Researcher: The target is a core-binding (CB) domain-containing protein from Bacillota, and the binder is a 67-residue minibinder.
Target sequence: MPAYRDKERNTWYSSFKYKDWSGKSRSKTKRGFATKKEAQNWENQFKLREFHELDMRFDKFYKLYLEYCQKRFKLNTVKTKDQIFTFHILTFFEEKRMNEITPAMVTAWQNILLDERDDENRSYSMTYLKTIHNQLSAIFNHACRFYNLPKNPARTVGNTG
Starting binder, the first baseline: MSEELRKMLIRYYERRVEIFSKRAQKLQARYRKNGGSGNGAKIKKKIRRVMRLRNRLQRKLIKALRQ

Here is the predicted structure of the unmutated complex.
Amino acid sequence: MPAYRDKERNTWYSSFKYKDWSGKSRSKTKRGFATKKEAQNWENQFKLREFHELDMRFDKFYKLYLEYCQKRFKLNTVKTKDQIFTFHILTFFEEKRMNEITPAMVTAWQNILLDERDDENRSYSMTYLKTIHNQLSAIFNHACRFYNLPKNPARTVGNTG
Amino acid sequence: MSEELRKMLIRYYERRVEIFSKRAQKLQARYRKNGGSGNGAKIKKKIRRVMRLRNRLQRKLIKALRQ
Repeated sequence: MPAYRDKERNTWYSSFKYKDWSGKSRSKTKRGFATKKEAQNWENQFKLREFHELDMRFDKFYKLYLEYCQKRFKLNTVKTKDQIFTFHILTFFEEKRMNEITPAMVTAWQNILLDERDDENRSYSMTYLKTIHNQLSAIFNHACRFYNLPKNPARTVGNTG
Repeated sequence: MSEELRKMLIRYYERRVEIFSKRAQKLQARYRKNGGSGNGAKIKKKIRRVMRLRNRLQRKLIKALRQ
């Protein structure tokens, strides 16, 4: 696949289709290469991988995870999970891709939760903080088990509680 | 704090402020519709709590933006 010129920026870019982790056809574009050869080499290296890392946005992956949970858990359990994700987890991680989330980001998120207050101006209980952390760990375990994510970034960071 | 983490923190507080603002708006609408019922005082109290939390988050957002 030939590299393309970005005349506006006087750079080169790569644009091509590939199969993602689910077998679905996707497009990839990467811009800002100084030379045509750099763009071509990057495309070739991308295509030589045996599988592509889970690069789906966290919020999109959450929809798949929620569907999985809906088939396996009672309605109230799913409702509680969704409330925790919407309020505490998605607010921090929703725009990050699953494969971009690091233990350092999880630690930063934990520190925010430790500093937060509820409607009554109280710190969250250790039990509630542990529940929130376990929900984050569970979605990453699901990704590792079924979607080829190499490591759970929440597992290498201790529980908040 | 890294610049990436700072940007994540800013977006976190922005989203939390939006959530509480929308929650307050829903409660205010419910109060206008049902404020003459026995529940009016409870709804008003919830609005005040939600707004205090929203304002705390807004101050944290402003602090993060100044960094």
The structures and binding effects discussed here are all computed, not measured, and may be wrong.

Researcher: The first variant is Y12F + R16Q + R49L + L53W. On the binder's helix 1, Y12 packs on the target's T91, F92 and I112 and hydrogen-bonds to E116. R16 bonds to the backbone of F87 and to H88, packs on F87 and T91, and forms a salt bridge with E116. On helix 2, R49 packs on D119, and L53 on D118 and D119. Does this make a weaker binder?

Modeller: Yes, much weaker by prediction, so the baseline stays. The model finds no dependable placement, leaving no new contacts to read. Two arginines facing acidic residues are gone, and so is Y12's hydroxyl, which probably hurts, but the four changes can't be separated.

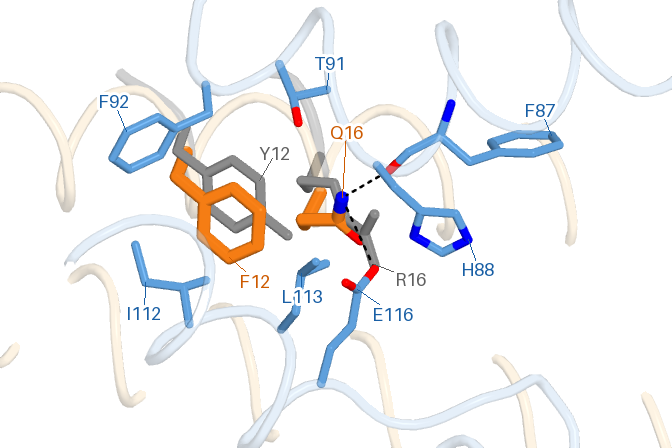
Y12F and R16Q close up, with the old side chains in gray, the new ones in orange and target residues, including F87, T91, F92 and E116, in blue. In every panel, a dashed line is a polar contact in that particular model; only those that persist from model to model count as bonds in the text.

Researcher: Next is E4P + M8G + R15I + F20V, all on helix 1. E4 pairs with the target's K96 and packs on it and M105. M8 packs on F92, K96 and M105. R15 forms salt bridges with E94 and E95, packs on both and on T91, and bonds to T91's backbone. F20 packs on F87. Is this variant predicted to bind less or more avidly than the baseline?

Modeller: Far less avidly, and the baseline is kept. Again the complex has no trustworthy pose. Proline and glycine both tend to disrupt helices, and the other two changes remove a charge and some aromatic bulk. Any of these could contribute.

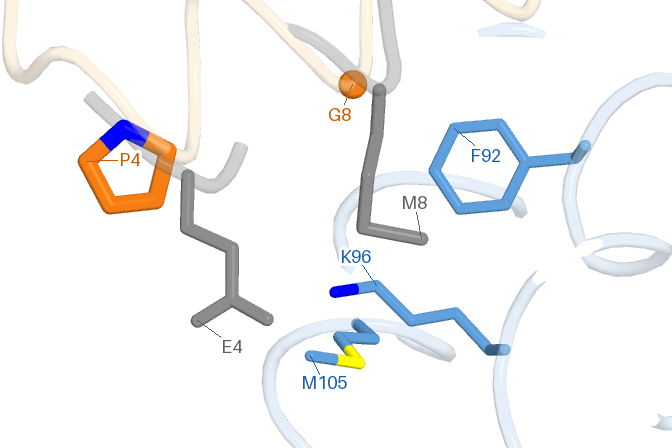
E4P and M8G, with the variant laid onto the earlier design's pose, beside the target's F92, K96 and M105.

Researcher: Now helix 2, with L53F + K60R. L53 rests on the target's D118 and D119, while K60 only grazes D115. Is the result a worse binder than the baseline?

Modeller: No, it is expected to bind about the same, and the baseline doesn't change. F53 covers the same two aspartates. R60 bonds to D115's backbone and forms a salt bridge with E116, and the binder's R56 picks up a bond to D118's backbone. The contacts don't explain why these additions bring no predicted gain.

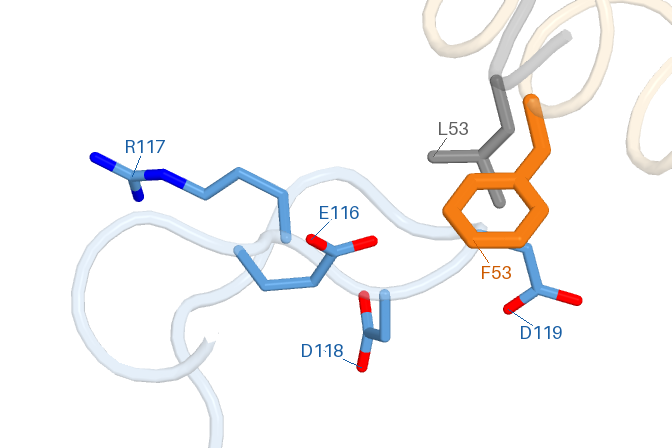
L53F close up, with the target's E116, R117, D118 and D119.

Researcher: A single change, R11H, on helix 1. R11 packs on the target's E95 and forms a salt bridge with it. What is the predicted effect on complex formation?

Modeller: Complex formation is predicted to be strongly favoured, so R11H is carried into the new baseline. H11 hydrogen-bonds to E94 and packs on both E94 and E95, and the binder's R23 now packs on F87. Histidine gives up the salt bridge, but its smaller polar ring seems to suit this pair of glutamates.

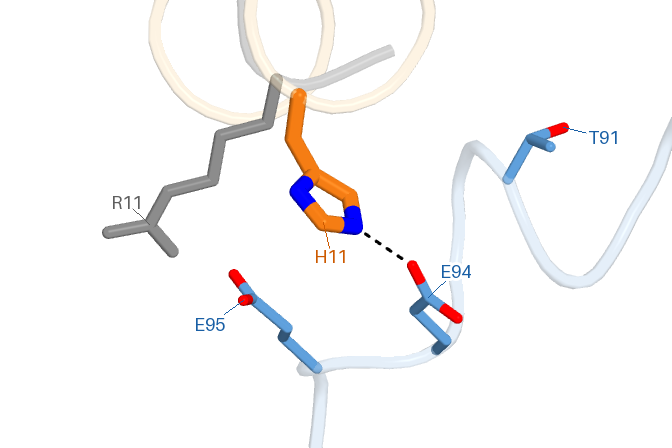
R11H close up, with the target's T91, E94 and E95.

Researcher: Position 53 again, as L53I + K60R. L53 packs on the target's D118 and D119, and in this baseline K60 has a salt bridge with D115. If I drop this variant from the panel, do I miss a better binder?

Modeller: No, the prediction puts it level with the baseline, which stays. I53 keeps only D119, and R60 trades the salt bridge for a hydrogen bond to D115's backbone. Both pairs are greasy for greasy and positive for positive, which may be why so little moves.

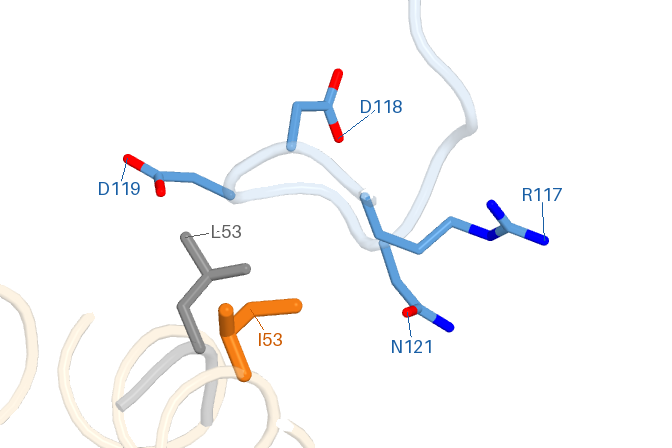
L53I close up, with the target's R117, D118, D119 and N121.

Researcher: R16E reverses a charge in the middle of helix 1. R16 bonds to the backbone of the target's F87, packs on T91 and pairs with E116. Does the change weaken the binder?

Modeller: Yes, by a large margin in the predictions, and the baseline holds. No reliable pose comes out. This change is alone, so the drop belongs to it: a negative side chain now sits where a positive one met E116, and repulsion is the likely cause.

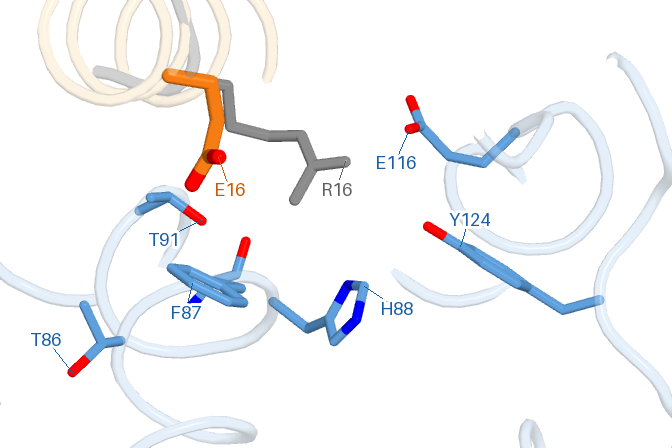
R16E, with the variant laid onto the earlier design's pose, near the target's F87, H88, T91 and E116.

Researcher: Then E4R + R23A + R49L + L57E. E4 pairs with the target's K96 and packs on it and M105. R23 packs on F87. R49 packs on D119 and forms a salt bridge with E120. L57 lies just within reach of E116. Does the model expect more avid binding than the baseline, or less?

Modeller: Much less avid, and the baseline remains. The model can't settle on a pose. R4 would face K96 with like charge, and E57 would do the same to E116, so repulsion is a fair guess, though no single change can be blamed.

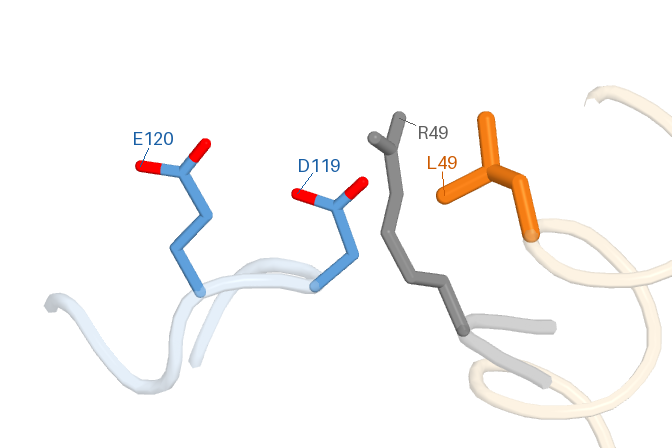
R49L close up, with the target's D119 and E120.

Researcher: M8Y is a lone change on helix 1. M8 packs on the target's F92, F93, K96 and M105. Is the binder worse for it?

Modeller: Yes, it is predicted to bind far worse, so M8 stays in the baseline. The interface is no longer placed with confidence. Tyrosine is aromatic, but it is also bulkier and more rigid than methionine, and probably doesn't fit the space that methionine fills.

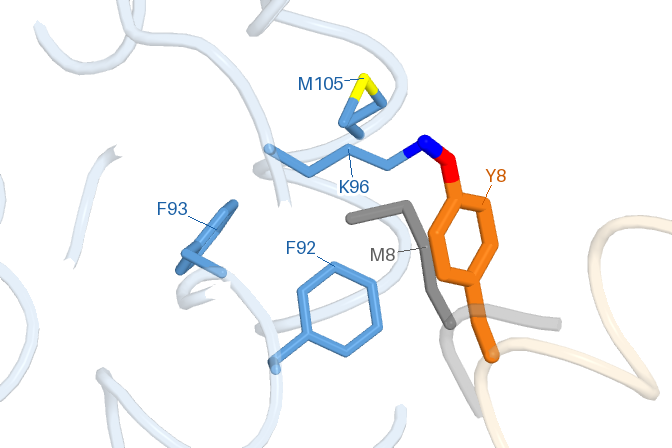
M8Y close up, with the target's F92, F93, K96 and M105.

Researcher: I19G removes a whole side chain further along helix 1, where I19 packs on the target's F87. What is predicted for complex formation?

Modeller: It is predicted to be disfavoured, a clear step down though not among the largest, and the baseline stands. G19 has no lasting contact with the target. The binder's R23 also leaves F87, and R49 leaves D119. Losing the greasy surface against F87 is the likely reason.

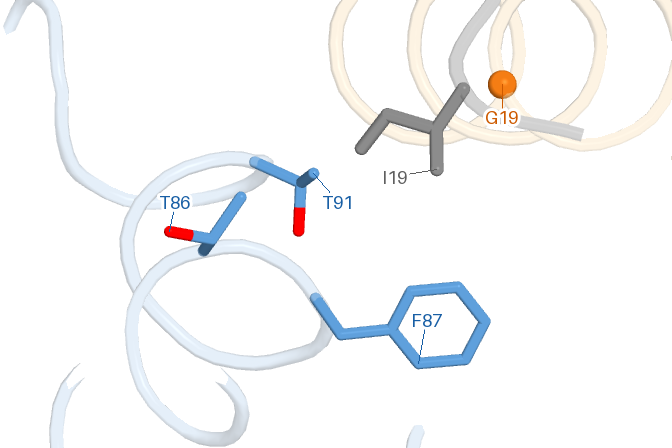
I19G close up, with the target's T86, F87 and T91.

Researcher: I'm inclined to leave out M8L + R16Q. M8 packs on the target's F92, F93, K96 and M105. R16 bonds to F87's backbone, packs on T91 and pairs with E116. Would I lose a better binder?

Modeller: No, leave it out; binding is predicted to decline, and the baseline is unchanged. L8 keeps F92, K96 and M105 but lets go of F93. Q16 still bonds to F87's backbone, packs on F87 and adds a bond to T91, but being uncharged it has no salt bridge with E116. R23 and R49 also lose their packing on F87 and D119. The two changes share the blame.

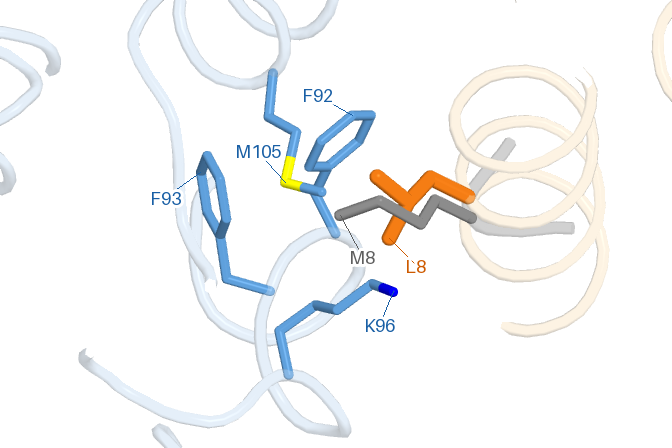
M8L close up, with the target's F92, F93, K96 and M105.

Researcher: Next, Y31K + L57H. Y31, late in helix 1, has no steady contact with the target. L57, on helix 2, only brushes E116. Is this a weaker binder?

Modeller: No, a much stronger one by prediction, and both changes enter the baseline. H57 hydrogen-bonds to E116, while K31 touches nothing steadily. The binder's R16 gains a bond to H88 and loses its packing on T91. A polar ring beside an acid is a sensible swap for leucine, but the pair was tried together, so K31's share is unknown.

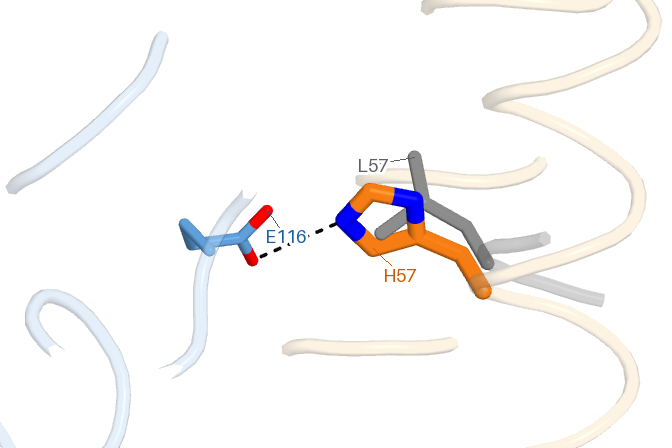
L57H close up, with the target's E116.

Researcher: Y13F + R52Q affects two residues at the edge of the interface. Y13 has a slight contact with the target's I112, and R52 with N121. Is binding predicted to be more avid than the baseline, or less?

Modeller: Neither; the two come out about equal, and the baseline is kept. F13 and Q52 make no steady contact with the target. Since the original residues contributed so little, there was probably little to lose.

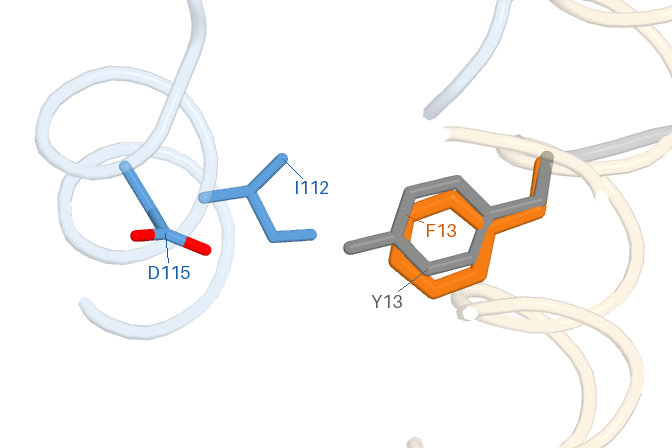
Y13F close up, with the target's I112 and D115.

Researcher: Y12W + R15Y puts two large aromatics on helix 1. Y12 packs on the target's T91, F92 and I112 and bonds to E116. R15 packs on T91 and pairs with E94. Does the binder get worse?

Modeller: Yes, far worse in the predictions, and the baseline stays. W12 keeps all three packing partners and adds H88, but loses the bond to E116. Y15 holds T91 without the salt bridge to E94. Elsewhere M8 leaves F93, H11 shifts from E95 to T91, and R16 loses H88. Extra aromatic surface apparently doesn't repay the lost polar and charged contacts.

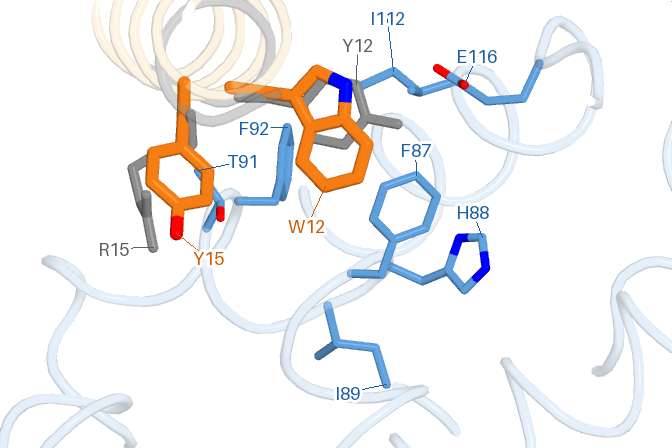
Y12W and R15Y close up, with target residues including H88, T91, F92, I112 and E116.

Researcher: L53V trims one helix 2 side chain, which in this baseline packs on the target's R117. What does the model predict for the complex?

Modeller: Its formation is predicted to be disfavoured, by a plain margin, so L53 is retained. V53 packs on D119 instead. The binder's R56 and K60 both lose salt bridges with D115, although R56 also moves away from the like-charged R117. The lost charge pairs may account for the drop; why so small a trim disturbs them isn't clear from the contacts.

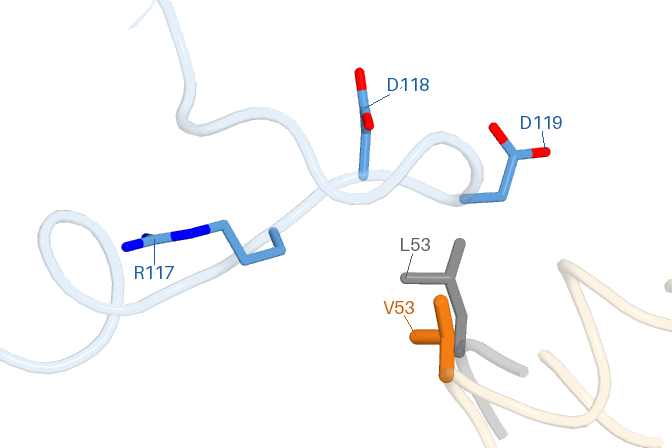
L53V close up, with the target's R117, D118 and D119.

Researcher: I could also skip M8D, which puts an acid where M8 packs on the target's F92, F93, K96 and M105. Would that cost me a better binder?

Modeller: No, skip it; binding is predicted to be worse, and the baseline stands. D8 does form a salt bridge with K96, but it keeps only F92 among its packing partners. The binder's E4 loses its own salt bridge with K96, and both E4 and L5 come off M105. A few new contacts by Y12, R15 and R56 don't make up for it. A charge probably sits poorly among these greasy residues.

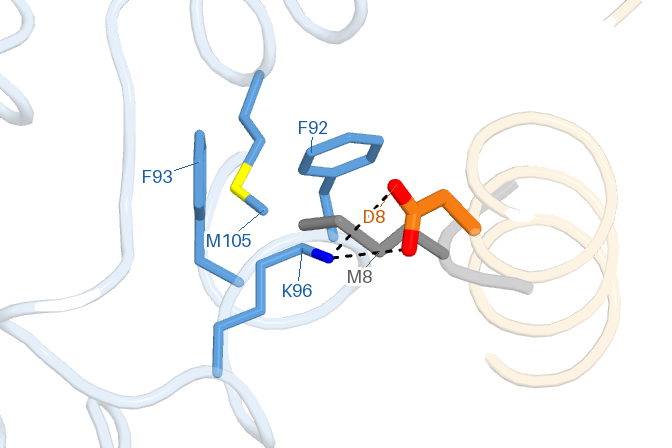
M8D close up, with the target's F92, F93, K96 and M105.

Researcher: Y12H + R15E returns to the middle of helix 1. Y12 packs on the target's T91, F92 and I112 and bonds to E116, and R15 packs on T91 and pairs with E94. Is the variant weaker?

Modeller: Yes, a great deal weaker by prediction, and nothing is carried forward. There is no pose worth reading. E15 would meet E94 with like charge, and H12 has less aromatic surface than tyrosine. Either could matter.

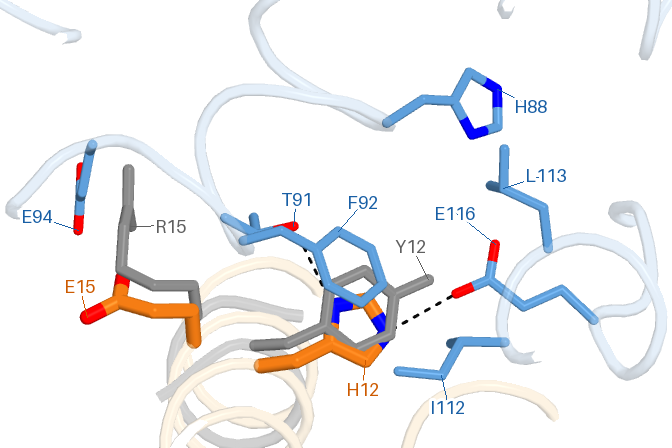
Y12H and R15E close up, with target residues including T91, F92, E94, I112 and E116.

Researcher: E4Y is on its own, near the start of helix 1. E4 has a salt bridge with the target's K96 and packs on M105. Less avid than the baseline, or more?

Modeller: Far less avid, according to the model, so E4 stays. Y4 packs on both K96 and M105, but the salt bridge is gone, L5 leaves M105 and M8 leaves F93. Tyrosine can't supply the negative charge that K96 appears to favour.

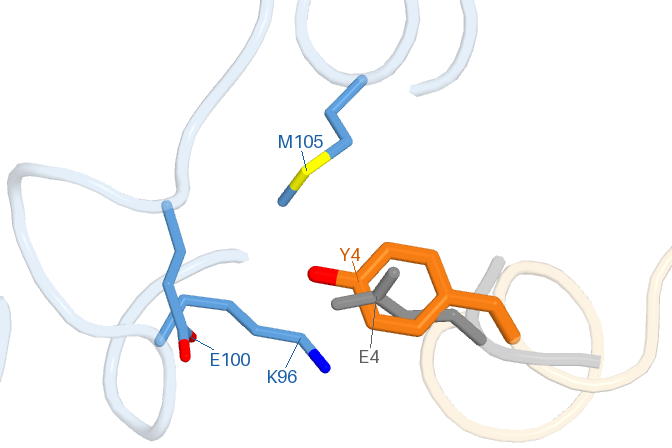
E4Y close up, with the target's K96, E100 and M105.

Researcher: Now L5I + L9T + R16K + R49A. L5 packs on the target's M105 and L9 on I112. R16 bonds to F87's backbone and to H88, packs on F87 and pairs with E116. R49 has a salt bridge with E120. Is this a worse binder than the baseline?

Modeller: No, it is predicted to bind better, and all four changes join the baseline. I5 spreads over A104, M105 and A108, and T9 still packs on I112. K16 keeps F87 but loses H88 and E116, and A49 packs on D119. The binder's R52 gains a bond to D119's backbone, and H57 packs on E116. The wider greasy contact at position 5 may help, but nothing isolates it.

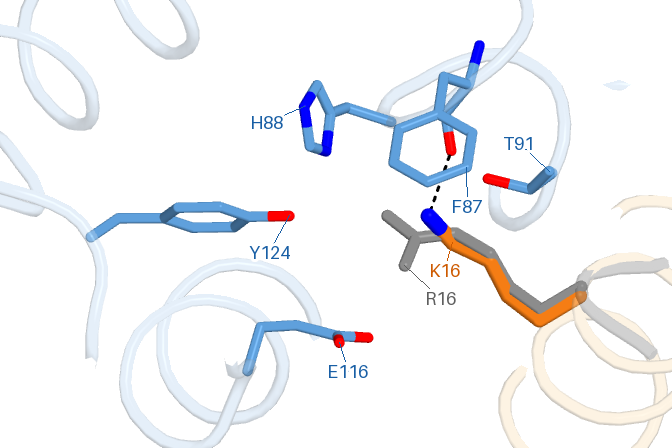
R16K close up, with the target's F87, H88, T91, E116 and Y124.

Researcher: H11R + Y12T + L53W + R56E spans both helices. H11 bonds to the target's E94 and packs on E94 and E95. Y12 packs on T91, F92, I112 and E116 and bonds to E116. L53 packs on R117, D118 and D119. R56 pairs with D115, bonds to its backbone and packs on R117 despite the like charge. What is the predicted effect on the complex?

Modeller: Its formation is predicted to be strongly disfavoured, and the baseline stays. R11 pairs with E95 only. T12 keeps T91, F92 and I112 and bonds to T91's backbone, but loses E116. W53 adds F87, while E56 touches nothing steadily. R15 gains contacts with T91, E94 and E95, yet M8 loses F93, K16 its bond to F87, and R23 its packing there. Reversing R56's charge near D115 is a likely part of the cause, not a proven one.

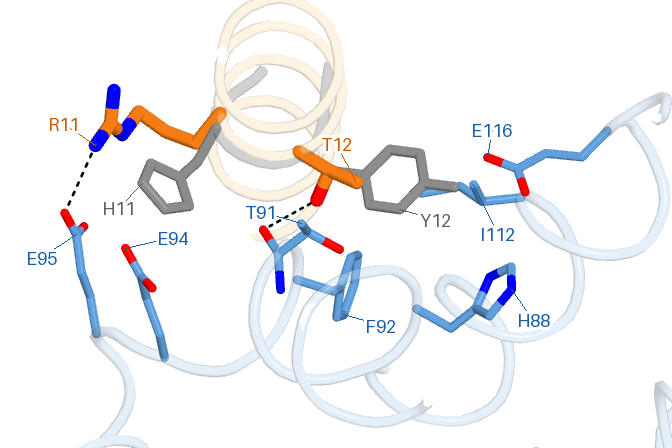
H11R and Y12T close up, with target residues including T91, F92, E94, E95 and E116.

Researcher: Which design is best overall, and what does it carry?

Modeller: The baseline as it now stands: the start plus L5I, L9T, R11H, R16K, Y31K, R49A and L57H. It is predicted to bind far more strongly than the start.
Final binder: MSEEIRKMTIHYYERKVEIFSKRAQKLQARKRKNGGSGNGAKIKKKIRAVMRLRNRHQRKLIKALRQ

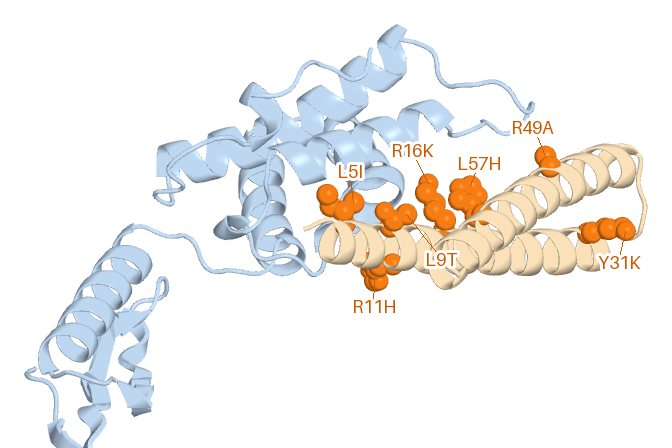
The whole final complex, with the target in pale blue, the binder in pale orange and the side chains that differ from the start as orange spheres.

Researcher: What does this target want from a binder?

Modeller: The predictions favor a helix 1 that matches a greasy strip flanked by charge. Position 8 wants methionine against the target's F92, F93 and M105: tyrosine and aspartate each lose on their own, and leucine and glycine lose in company. Position 19 needs greasy bulk against F87, since glycine alone costs binding. Position 4 wants a negative charge for K96; tyrosine alone fails badly there.

Position 12 favors tyrosine, which combines packing with a bond to E116. Phenylalanine, tryptophan, histidine and threonine all come out far worse, though always alongside other changes. Position 15 looks best as arginine near E94, with the same caveat. Position 16 favors a positive charge: glutamate alone is very damaging, glutamine appears only in losing combinations, and lysine sits in a winning one. At position 11, histidine beats arginine clearly in the direct swap.

Helix 2 faces D115, E116, D118 and D119, so it suits positive or polar side chains: R56, K60 or arginine at 60, and probably H57. Position 53 accepts phenylalanine or isoleucine when K60R comes along, but valine alone loses. Alanine at 49 belongs to a winning set, so a long charged side chain doesn't seem essential there.

Above all, avoid acids facing the target's acidic residues, avoid a charge in the pocket around M8, and don't count on a larger aromatic to make up for a lost charge pair or hydrogen bond.